The starting design is an antibody Fv that sits against an NlpC/P60 domain-containing protein from Acinetobacter, touching it with loops from both VH and VL. Every structure, contact and outcome described here comes from computational prediction, and none has been measured.

Target sequence: MSIDNLLDRTWSNEYTCNEFAIEAWMQITGEDIAKRLQDSLNGQKPFKKLRKQKSPCIVYMTNNDRSSTHVGLFYCDKLLHLTPCGVQFIPLEFMQNHFKEVRFYK

Starting design: VH: QVQLVQSGAEVKKPGASVKVSCKGSGYTFTNAIFHWVRQAPGQRLEWIGEIKARSGRTRYNQKFKGRVTLTVDISASTAYMELSSLRSEDTAVYYCARTLITDIENEIWGQGTLVTVSS VL: DVVMTQSPLSLPVTPGEPASISCRSSQSLQEIFGENDLNWYLQKPGQSPQLLIYGASDRASGVPDRFSGSGSGTDFTLKISRVEAEDVGVYYCMQHLHDPYTFGQGTKVEIK

The predicted pose of the binder on its target:
Amino acid sequence: MSIDNLLDRTWSNEYTCNEFAIEAWMQITGEDIAKRLQDSLNGQKPFKKLRKQKSPCIVYMTNNDRSSTHVGLFYCDKLLHLTPCGVQFIPLEFMQNHFKEVRFYK
Amino acid sequence: QVQLVQSGAEVKKPGASVKVSCKGSGYTFTNAIFHWVRQAPGQRLEWIGEIKARSGRTRYNQKFKGRVTLTVDISASTAYMELSSLRSEDTAVYYCARTLITDIENEIWGQGTLVTVSS
Amino acid sequence: DVVMTQSPLSLPVTPGEPASISCRSSQSLQEIFGENDLNWYLQKPGQSPQLLIYGASDRASGVPDRFSGSGSGTDFTLKISRVEAEDVGVYYCMQHLHDPYTFGQGTKVEIK
Repeated sequence: MSIDNLLDRTWSNEYTCNEFAIEAWMQITGEDIAKRLQDSLNGQKPFKKLRKQKSPCIVYMTNNDRSSTHVGLFYCDKLLHLTPCGVQFIPLEFMQNHFKEVRFYK
Repeated sequence: QVQLVQSGAEVKKPGASVKVSCKGSGYTFTNAIFHWVRQAPGQRLEWIGEIKARSGRTRYNQKFKGRVTLTVDISASTAYMELSSLRSEDTAVYYCARTLITDIENEIWGQGTLVTVSS
Repeated sequence: DVVMTQSPLSLPVTPGEPASISCRSSQSLQEIFGENDLNWYLQKPGQSPQLLIYGASDRASGVPDRFSGSGSGTDFTLKISRVEAEDVGVYYCMQHLHDPYTFGQGTKVEIK
């Protein structure tokens, strides 16, 4: 599964790490998780928490403050995510120490 | 077996400072976050702050900002909390606790350090 | 600060009876993927606190299955299906979604 077409995405007010994660998840898995995110906002628990990363999974990075959160995907043993400086596909450990907690969902 | 061993009880006068140590044994330091929590007599637990062992980055409860300093000595496997300008209401048992960034259920606590502030 | 309110504050029990402790937060503890950032701790007499439950409902390693947590959003419950003598102590809920982290007042469970 190639991700090359995702590498040109850029950050905007309408397209952040969240929207990138939804698009990339659809391309990698064939599932649209926008509905699951809406169900979660409505108080349901549609995501399975994982004890450790699996390829693929959602990576939630937080300082336990909603303004300090970030979302990406773990895919082919690396973190795929959109930053204000563009898309990165890098080892997870380069990002995890910027956050208080890293969680994995599928 | 991983343990956190804290320094012994302290008696201080108002206006002084105290520095409590929290020494880890075993292999826990590179992915660790150390939290400091206190418990005044008959009172609830109160979070003081945290420090990421690898980076030294801290986060403090605003209540203590300006009076508390958290540090880590990686080579000694020891976390420290220093609290300055002590008052009688700072009399409490001070705990360190360690979590792991990617495994938050892996949480261990030190035995606590009684700090008494009296004239 | 997020206020954590426990009820009851004192809970005398007979061994073998169930026990139930309520914890209410002044703000939702649910994060965007549906996990609730609510822990339960037991502080036995003369000991440091120990983690019992994380994520509102997940038992920490080594915690007996007589302990269960439930709830979401602002209302949470810890249940002990049959209290044993070793379960005496003070139980705290704690939230870690909002800065600063805050604890409930504690619920003292004791044998009557």

Numbering is sequential along each chain; binder residues carry the prefix VH or VL, and unprefixed residues belong to the target. In CDR-L1, VL Phe33 lies among Leu37, Phe47, Ile58, Tyr60, Val71 and Tyr105, while nearby acidic side chains pair with Lys45, Lys49 and Arg103. In CDR-H3, VH Ile101 forms a main-chain hydrogen bond with Val102. VH Ile33, VH Glu50 and VL Tyr101 converge on Lys100. Each new design is made from the best so far, called the template.

The first design has methionine in place of VL His96, in CDR-L3; relative to the template, predicted binding deteriorates. The histidine's backbone hydrogen-bonds to Asn64. The methionine cannot be placed reliably, so its contacts offer no explanation, and histidine stays.

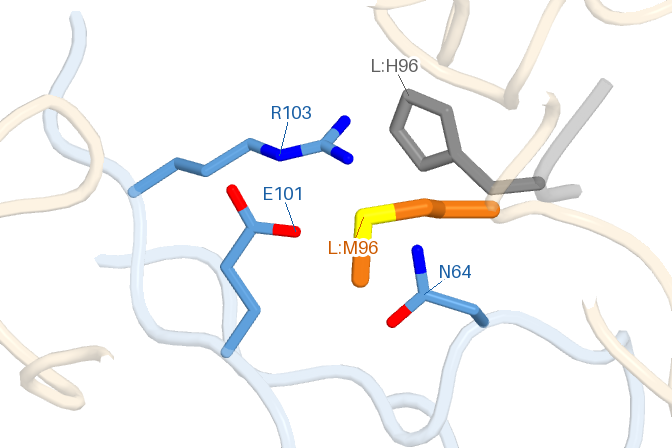
Methionine (orange) in place of VL His96 (gray), with the target's Asn64, Glu101 and Arg103 in blue. Throughout, dashed lines are the polar contacts of just the one model drawn; only those that persist from model to model count as bonds in the text.

Introduced into the template, proline in place of VH Ile33 produces no net change in predicted binding. This CDR-H1 position loses touch with Lys100, and VH Glu50 loses its salt bridge to the same lysine. New hydrogen bonds to that residue from VH Lys52 and VL His96 may compensate. The substitution is not kept.

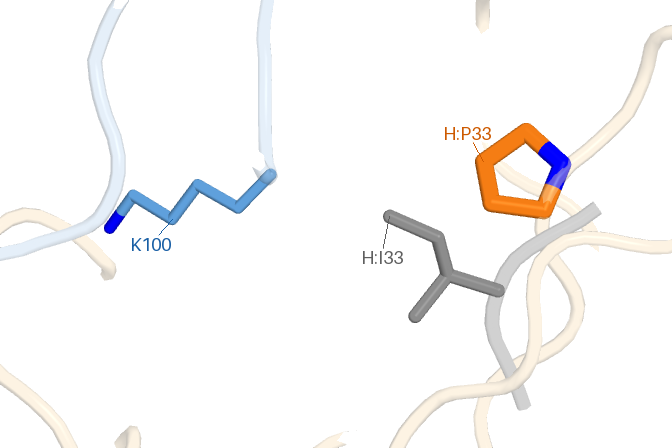
Proline in place of VH Ile33, with Lys100.

Alanine in place of VL Ser57, in CDR-L2, is expected to leave complex formation unaffected. The serine only grazes Lys45 and the alanine makes no lasting contact, so little seems to be at stake. The template stands.

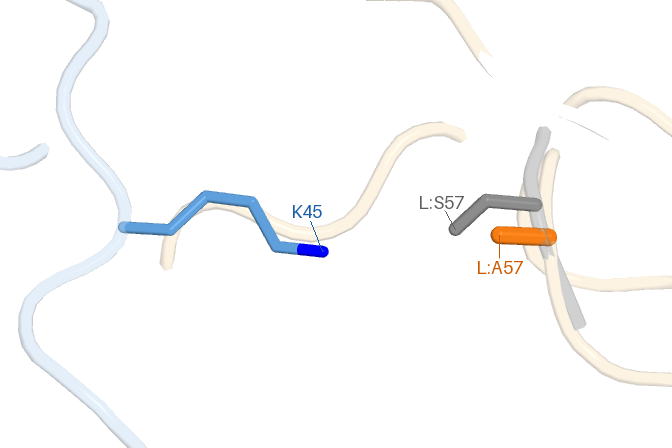
Alanine in place of VL Ser57, with Lys45.

With proline in place of VH Ile104, in CDR-H3, predicted binding improves. The contacts do not explain why: isoleucine rests against Glu101, proline merely brushes it, and VL Tyr101 loses its hydrogen bond to Asn64. Proline restricts the backbone and may steady the loop in a useful shape. This design becomes the template.

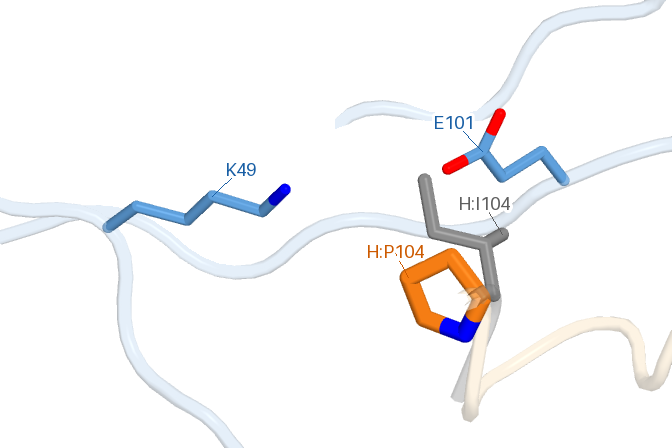
Proline in place of VH Ile104, with Lys49 and Glu101.

Glutamate in place of VL Tyr101, in CDR-L3, produces a gain in modelled binding. In the template the tyrosine leans on Asn64, whereas glutamate hydrogen-bonds to it and forms a salt bridge with Lys100. A carboxylate suits this pairing of an amide donor and a positive charge, apparently enough to outweigh the lost contact between VL Ile32 and Tyr60. The glutamate is carried forward with the proline.

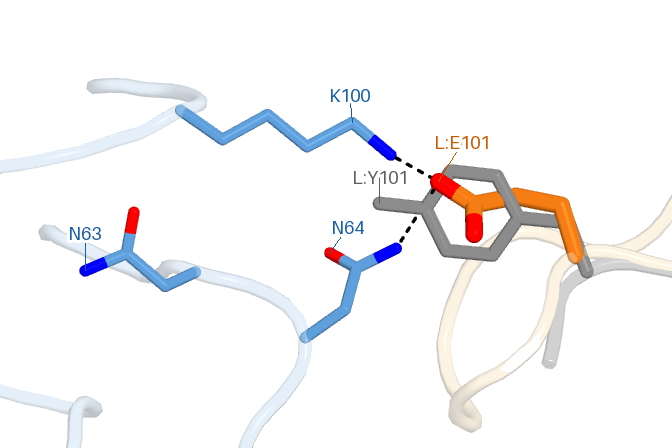
Glutamate in place of VL Tyr101, with Asn63, Asn64 and Lys100.

Asparagine in place of VH Lys52, in CDR-H2, is predicted to favor complex formation. The lysine hydrogen-bonds to Asn63 and lies against Phe99; the shorter asparagine bonds to the backbone of Gln96 instead. VH Arg57 and VH Arg59 take up hydrogen bonds to Asn63, and VH Pro104 settles against Glu101. The benefit may come from this rearranged network, or from having less positive charge near Lys100. The asparagine joins the template.

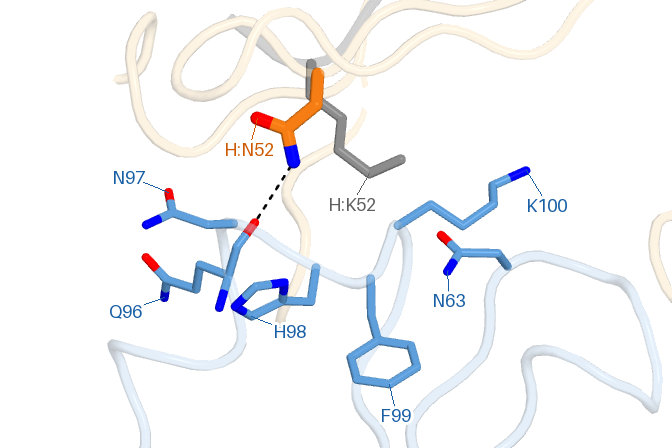
Asparagine in place of VH Lys52, with Asn63 and the stretch from Gln96 to Lys100.

The next design has glutamine in place of VL Glu31, in CDR-L1; relative to the template, computed binding deteriorates. Glutamine preserves the contact with Tyr60 and the hydrogen bond to Tyr105 but, being neutral, gives up the salt bridge to Arg103. VL Glu35 picks up that arginine, while VL Gln30 and VH Arg57 lose hydrogen bonds. Since the side chain's shape hardly changes, the missing charge is the likely cause. Glutamate is retained.

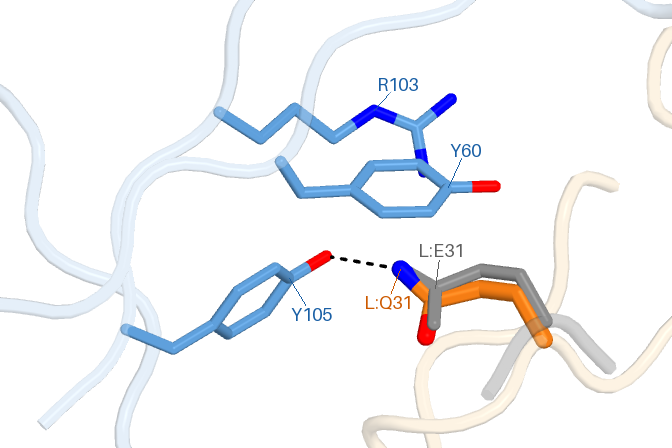
Glutamine in place of VL Glu31, with Tyr60, Arg103 and Tyr105.

Introduced into the same loop, aspartate in place of VL Glu35 produces a loss in predicted binding. Glutamate lies along Lys49 and Tyr105 and forms a salt bridge with the lysine. Aspartate keeps that bridge, adds one to Lys45 and hydrogen-bonds to Tyr105, but no longer packs against Lys49, and VL Gln30 parts from Gly43. The longer side chain's fit may matter more than added polar contacts, which must compete with water. The template is unchanged.

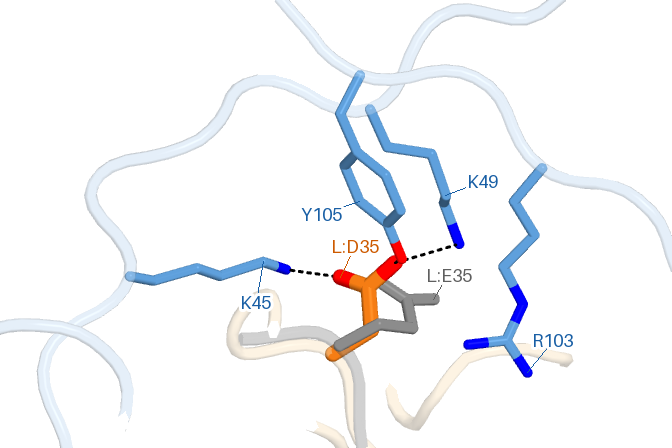
Aspartate in place of VL Glu35, with Lys45, Lys49, Arg103 and Tyr105.

Alanine in place of VH Arg54, in CDR-H2, is expected to have little effect on complex formation. The arginine's hydrogen bond to Asn97 gives way to a glancing contact. That bond seems to be worth little, perhaps because fixing a long, flexible side chain costs about as much as the bond returns. Arginine remains.

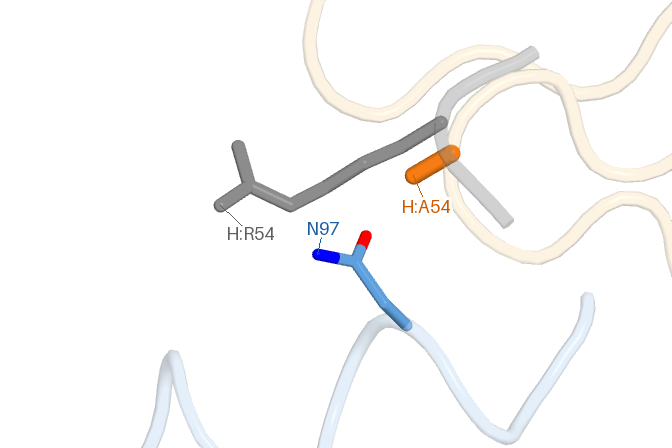
Alanine in place of VH Arg54, with Asn97.

With aspartate in place of VL Glu31, predicted binding deteriorates sharply. The salt bridge to Arg103 survives, but the side chain, shorter by a methylene group, no longer reaches Tyr60 or Tyr105. Contacts also lapse between VL Gln30 and Gln44, VL Asp58 and Lys49, and VH Thr102 and Val102. Charge alone appears insufficient, and holding the arginine on a shorter tether may pull the wider interface out of position. The design is set aside.

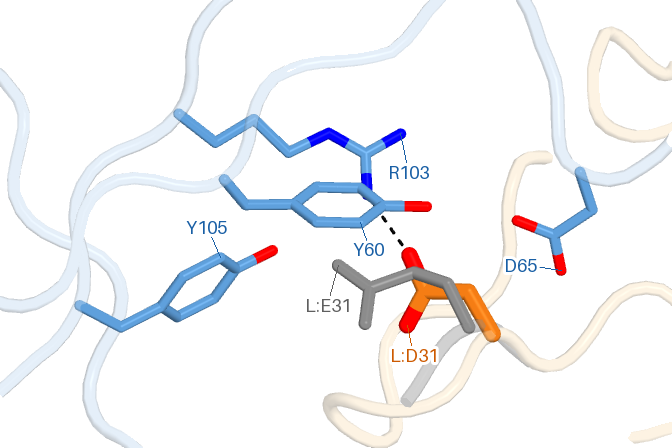
Aspartate in place of VL Glu31, with Tyr60, Asp65, Arg103 and Tyr105.

Tyrosine in place of VL Phe33 produces a loss in modelled binding to the target. Both rings touch the same residues: Leu37, Phe47, Ile58, Tyr60, Val71 and Tyr105. The contacts therefore do not separate them, but a hydroxyl group probably pays a price for shedding water in such a nonpolar pocket. The template keeps phenylalanine.

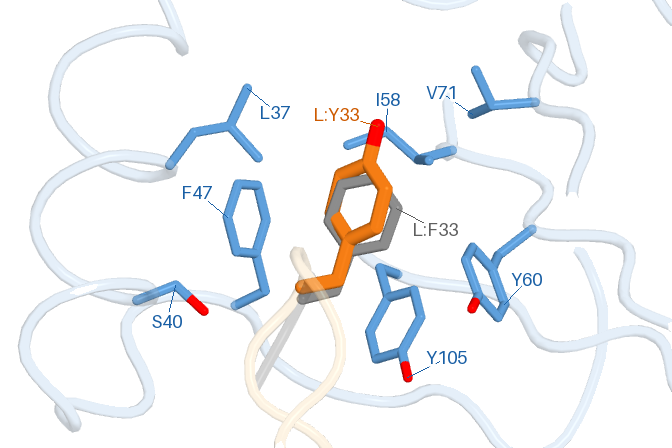
Tyrosine in place of VL Phe33, with Leu37, Ser40, Phe47, Ile58, Tyr60, Val71 and Tyr105.

Tryptophan in place of VL His96 is predicted to disfavor complex formation. The backbone hydrogen bond to Asn64 persists, the larger ring presses against that residue, and new contacts join VH Arg54 to Asn97 and VL Tyr54 to Glu101. None of this accounts for the decline. Taken with the methionine result, it suggests that long or bulky hydrophobic side chains suit this polar spot poorly. The substitution is dropped.

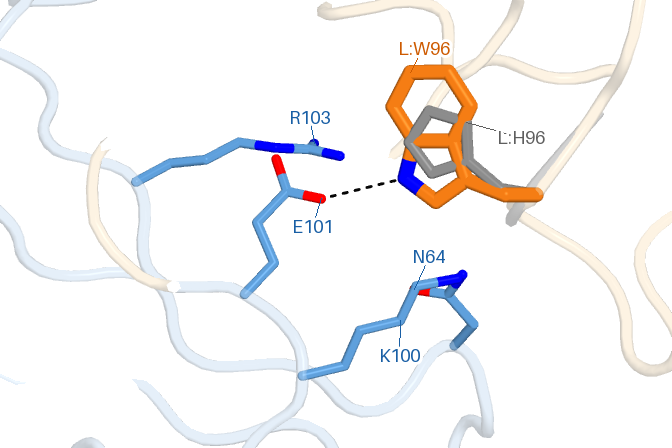
Tryptophan in place of VL His96, with Asn64, Lys100, Glu101 and Arg103.

Another design has asparagine in place of VL His96; relative to the template, predicted binding persists essentially unchanged. Either residue hydrogen-bonds to Asn64 through its backbone, so one compact polar side chain can apparently stand in for another. Histidine stays in the template.

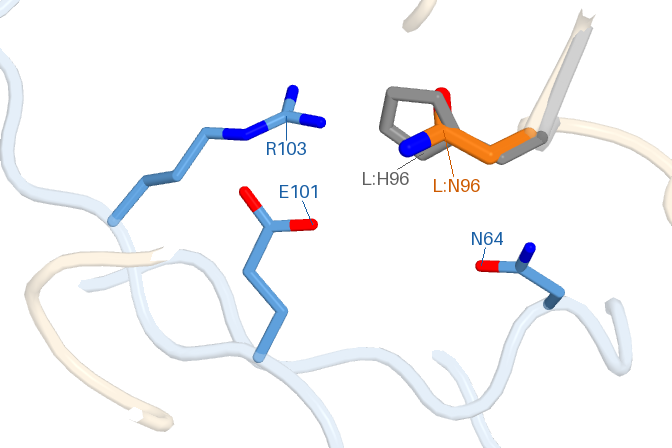
Asparagine in place of VL His96, with Asn64, Glu101 and Arg103.

Introduced into the template, asparagine in place of VL Glu31 produces a loss in computed binding. It keeps the hydrogen bond to Tyr105 but forfeits the Arg103 salt bridge and the contact with Tyr60. VL Glu35 again takes up the arginine, while VL Gln30 and VL Asp58 lose contacts. The decline is smaller than with aspartate, which may reflect the value of the Tyr105 bond that both amides preserve. The substitution is not adopted.

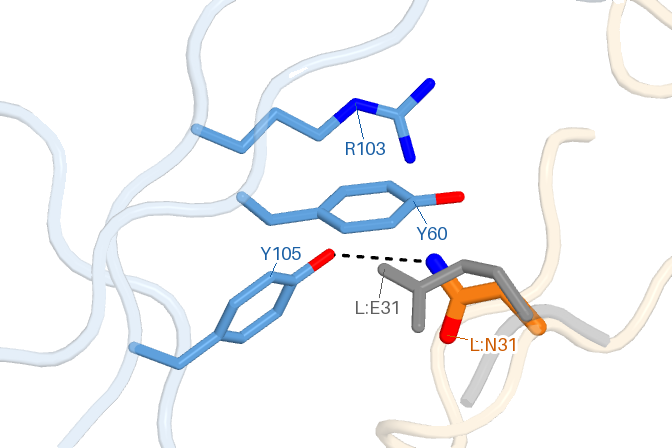
Asparagine in place of VL Glu31, with Tyr60, Arg103 and Tyr105.

Phenylalanine in place of VH Thr102, in CDR-H3, is expected to leave complex formation much as it is. Threonine touches Val102, and the ring extends this contact to Leu92, Glu93 and Gln96. Meanwhile VL Gln30 lets go of Gly43 and Gln44, so a gain on one side may be cancelled on the other. Threonine is kept.

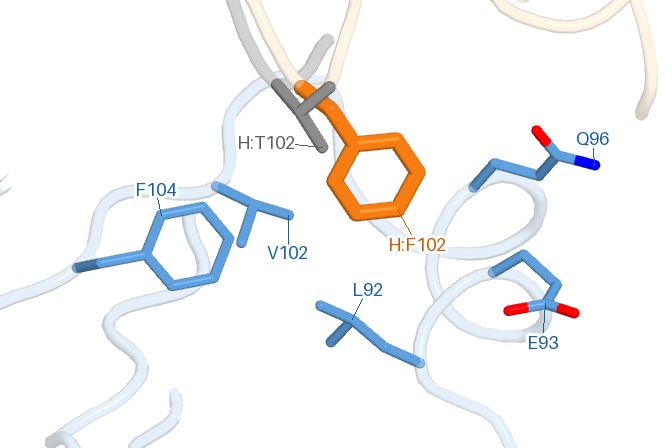
Phenylalanine in place of VH Thr102, with Leu92, Glu93, Gln96, Val102 and Phe104.

The best design overall has proline in place of VH Ile104, glutamate in place of VL Tyr101 and asparagine in place of VH Lys52. It is predicted to bind far better than the starting design, although confidence in its modelled interface is only moderate.

Final design: VH: QVQLVQSGAEVKKPGASVKVSCKGSGYTFTNAIFHWVRQAPGQRLEWIGEINARSGRTRYNQKFKGRVTLTVDISASTAYMELSSLRSEDTAVYYCARTLITDPENEIWGQGTLVTVSS VL: DVVMTQSPLSLPVTPGEPASISCRSSQSLQEIFGENDLNWYLQKPGQSPQLLIYGASDRASGVPDRFSGSGSGTDFTLKISRVEAEDVGVYYCMQHLHDPETFGQGTKVEIK

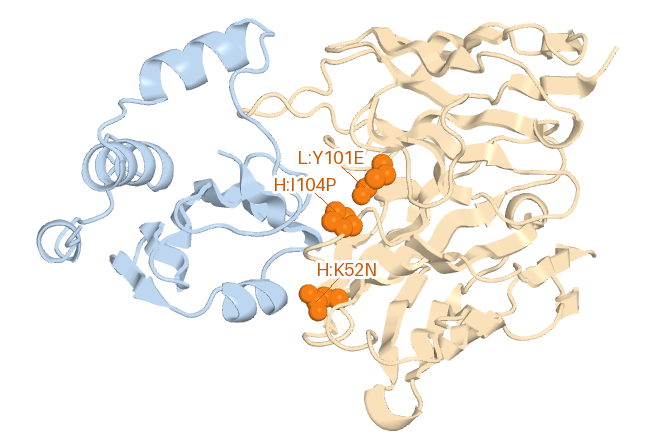
The whole final complex, with the target in pale blue, the binder in pale orange and the side chains that differ from the start as orange spheres.

Against this target, the predictions favor a nonpolar anchor flanked by acids of sufficient length. VL Phe33 occupies the hydrophobic pocket and does better without a hydroxyl. VL Glu31 appears to need both its charge and its reach to engage Arg103, Tyr60 and Tyr105 together, and glutamate is also preferred to aspartate at VL position 35, beside Lys49. Around Lys100, the predictions favor a carboxylate at VL position 101 and a short, neutral amide at VH position 52. In CDR-H3, where VH Ile101 pairs with the target's strand, they favor proline at VH position 104.

The same predictions argue against shortening the CDR-L1 glutamates, neutralizing VL Glu31, or putting a large hydrophobic residue at VL position 96, where a compact polar one suffices. They are indifferent to the substitutions tried at VH positions 33, 54 and 102 and VL position 57. Throughout, a side chain's match to its surroundings in charge, length and polarity is a better guide to predicted binding than the number of contacts it adds.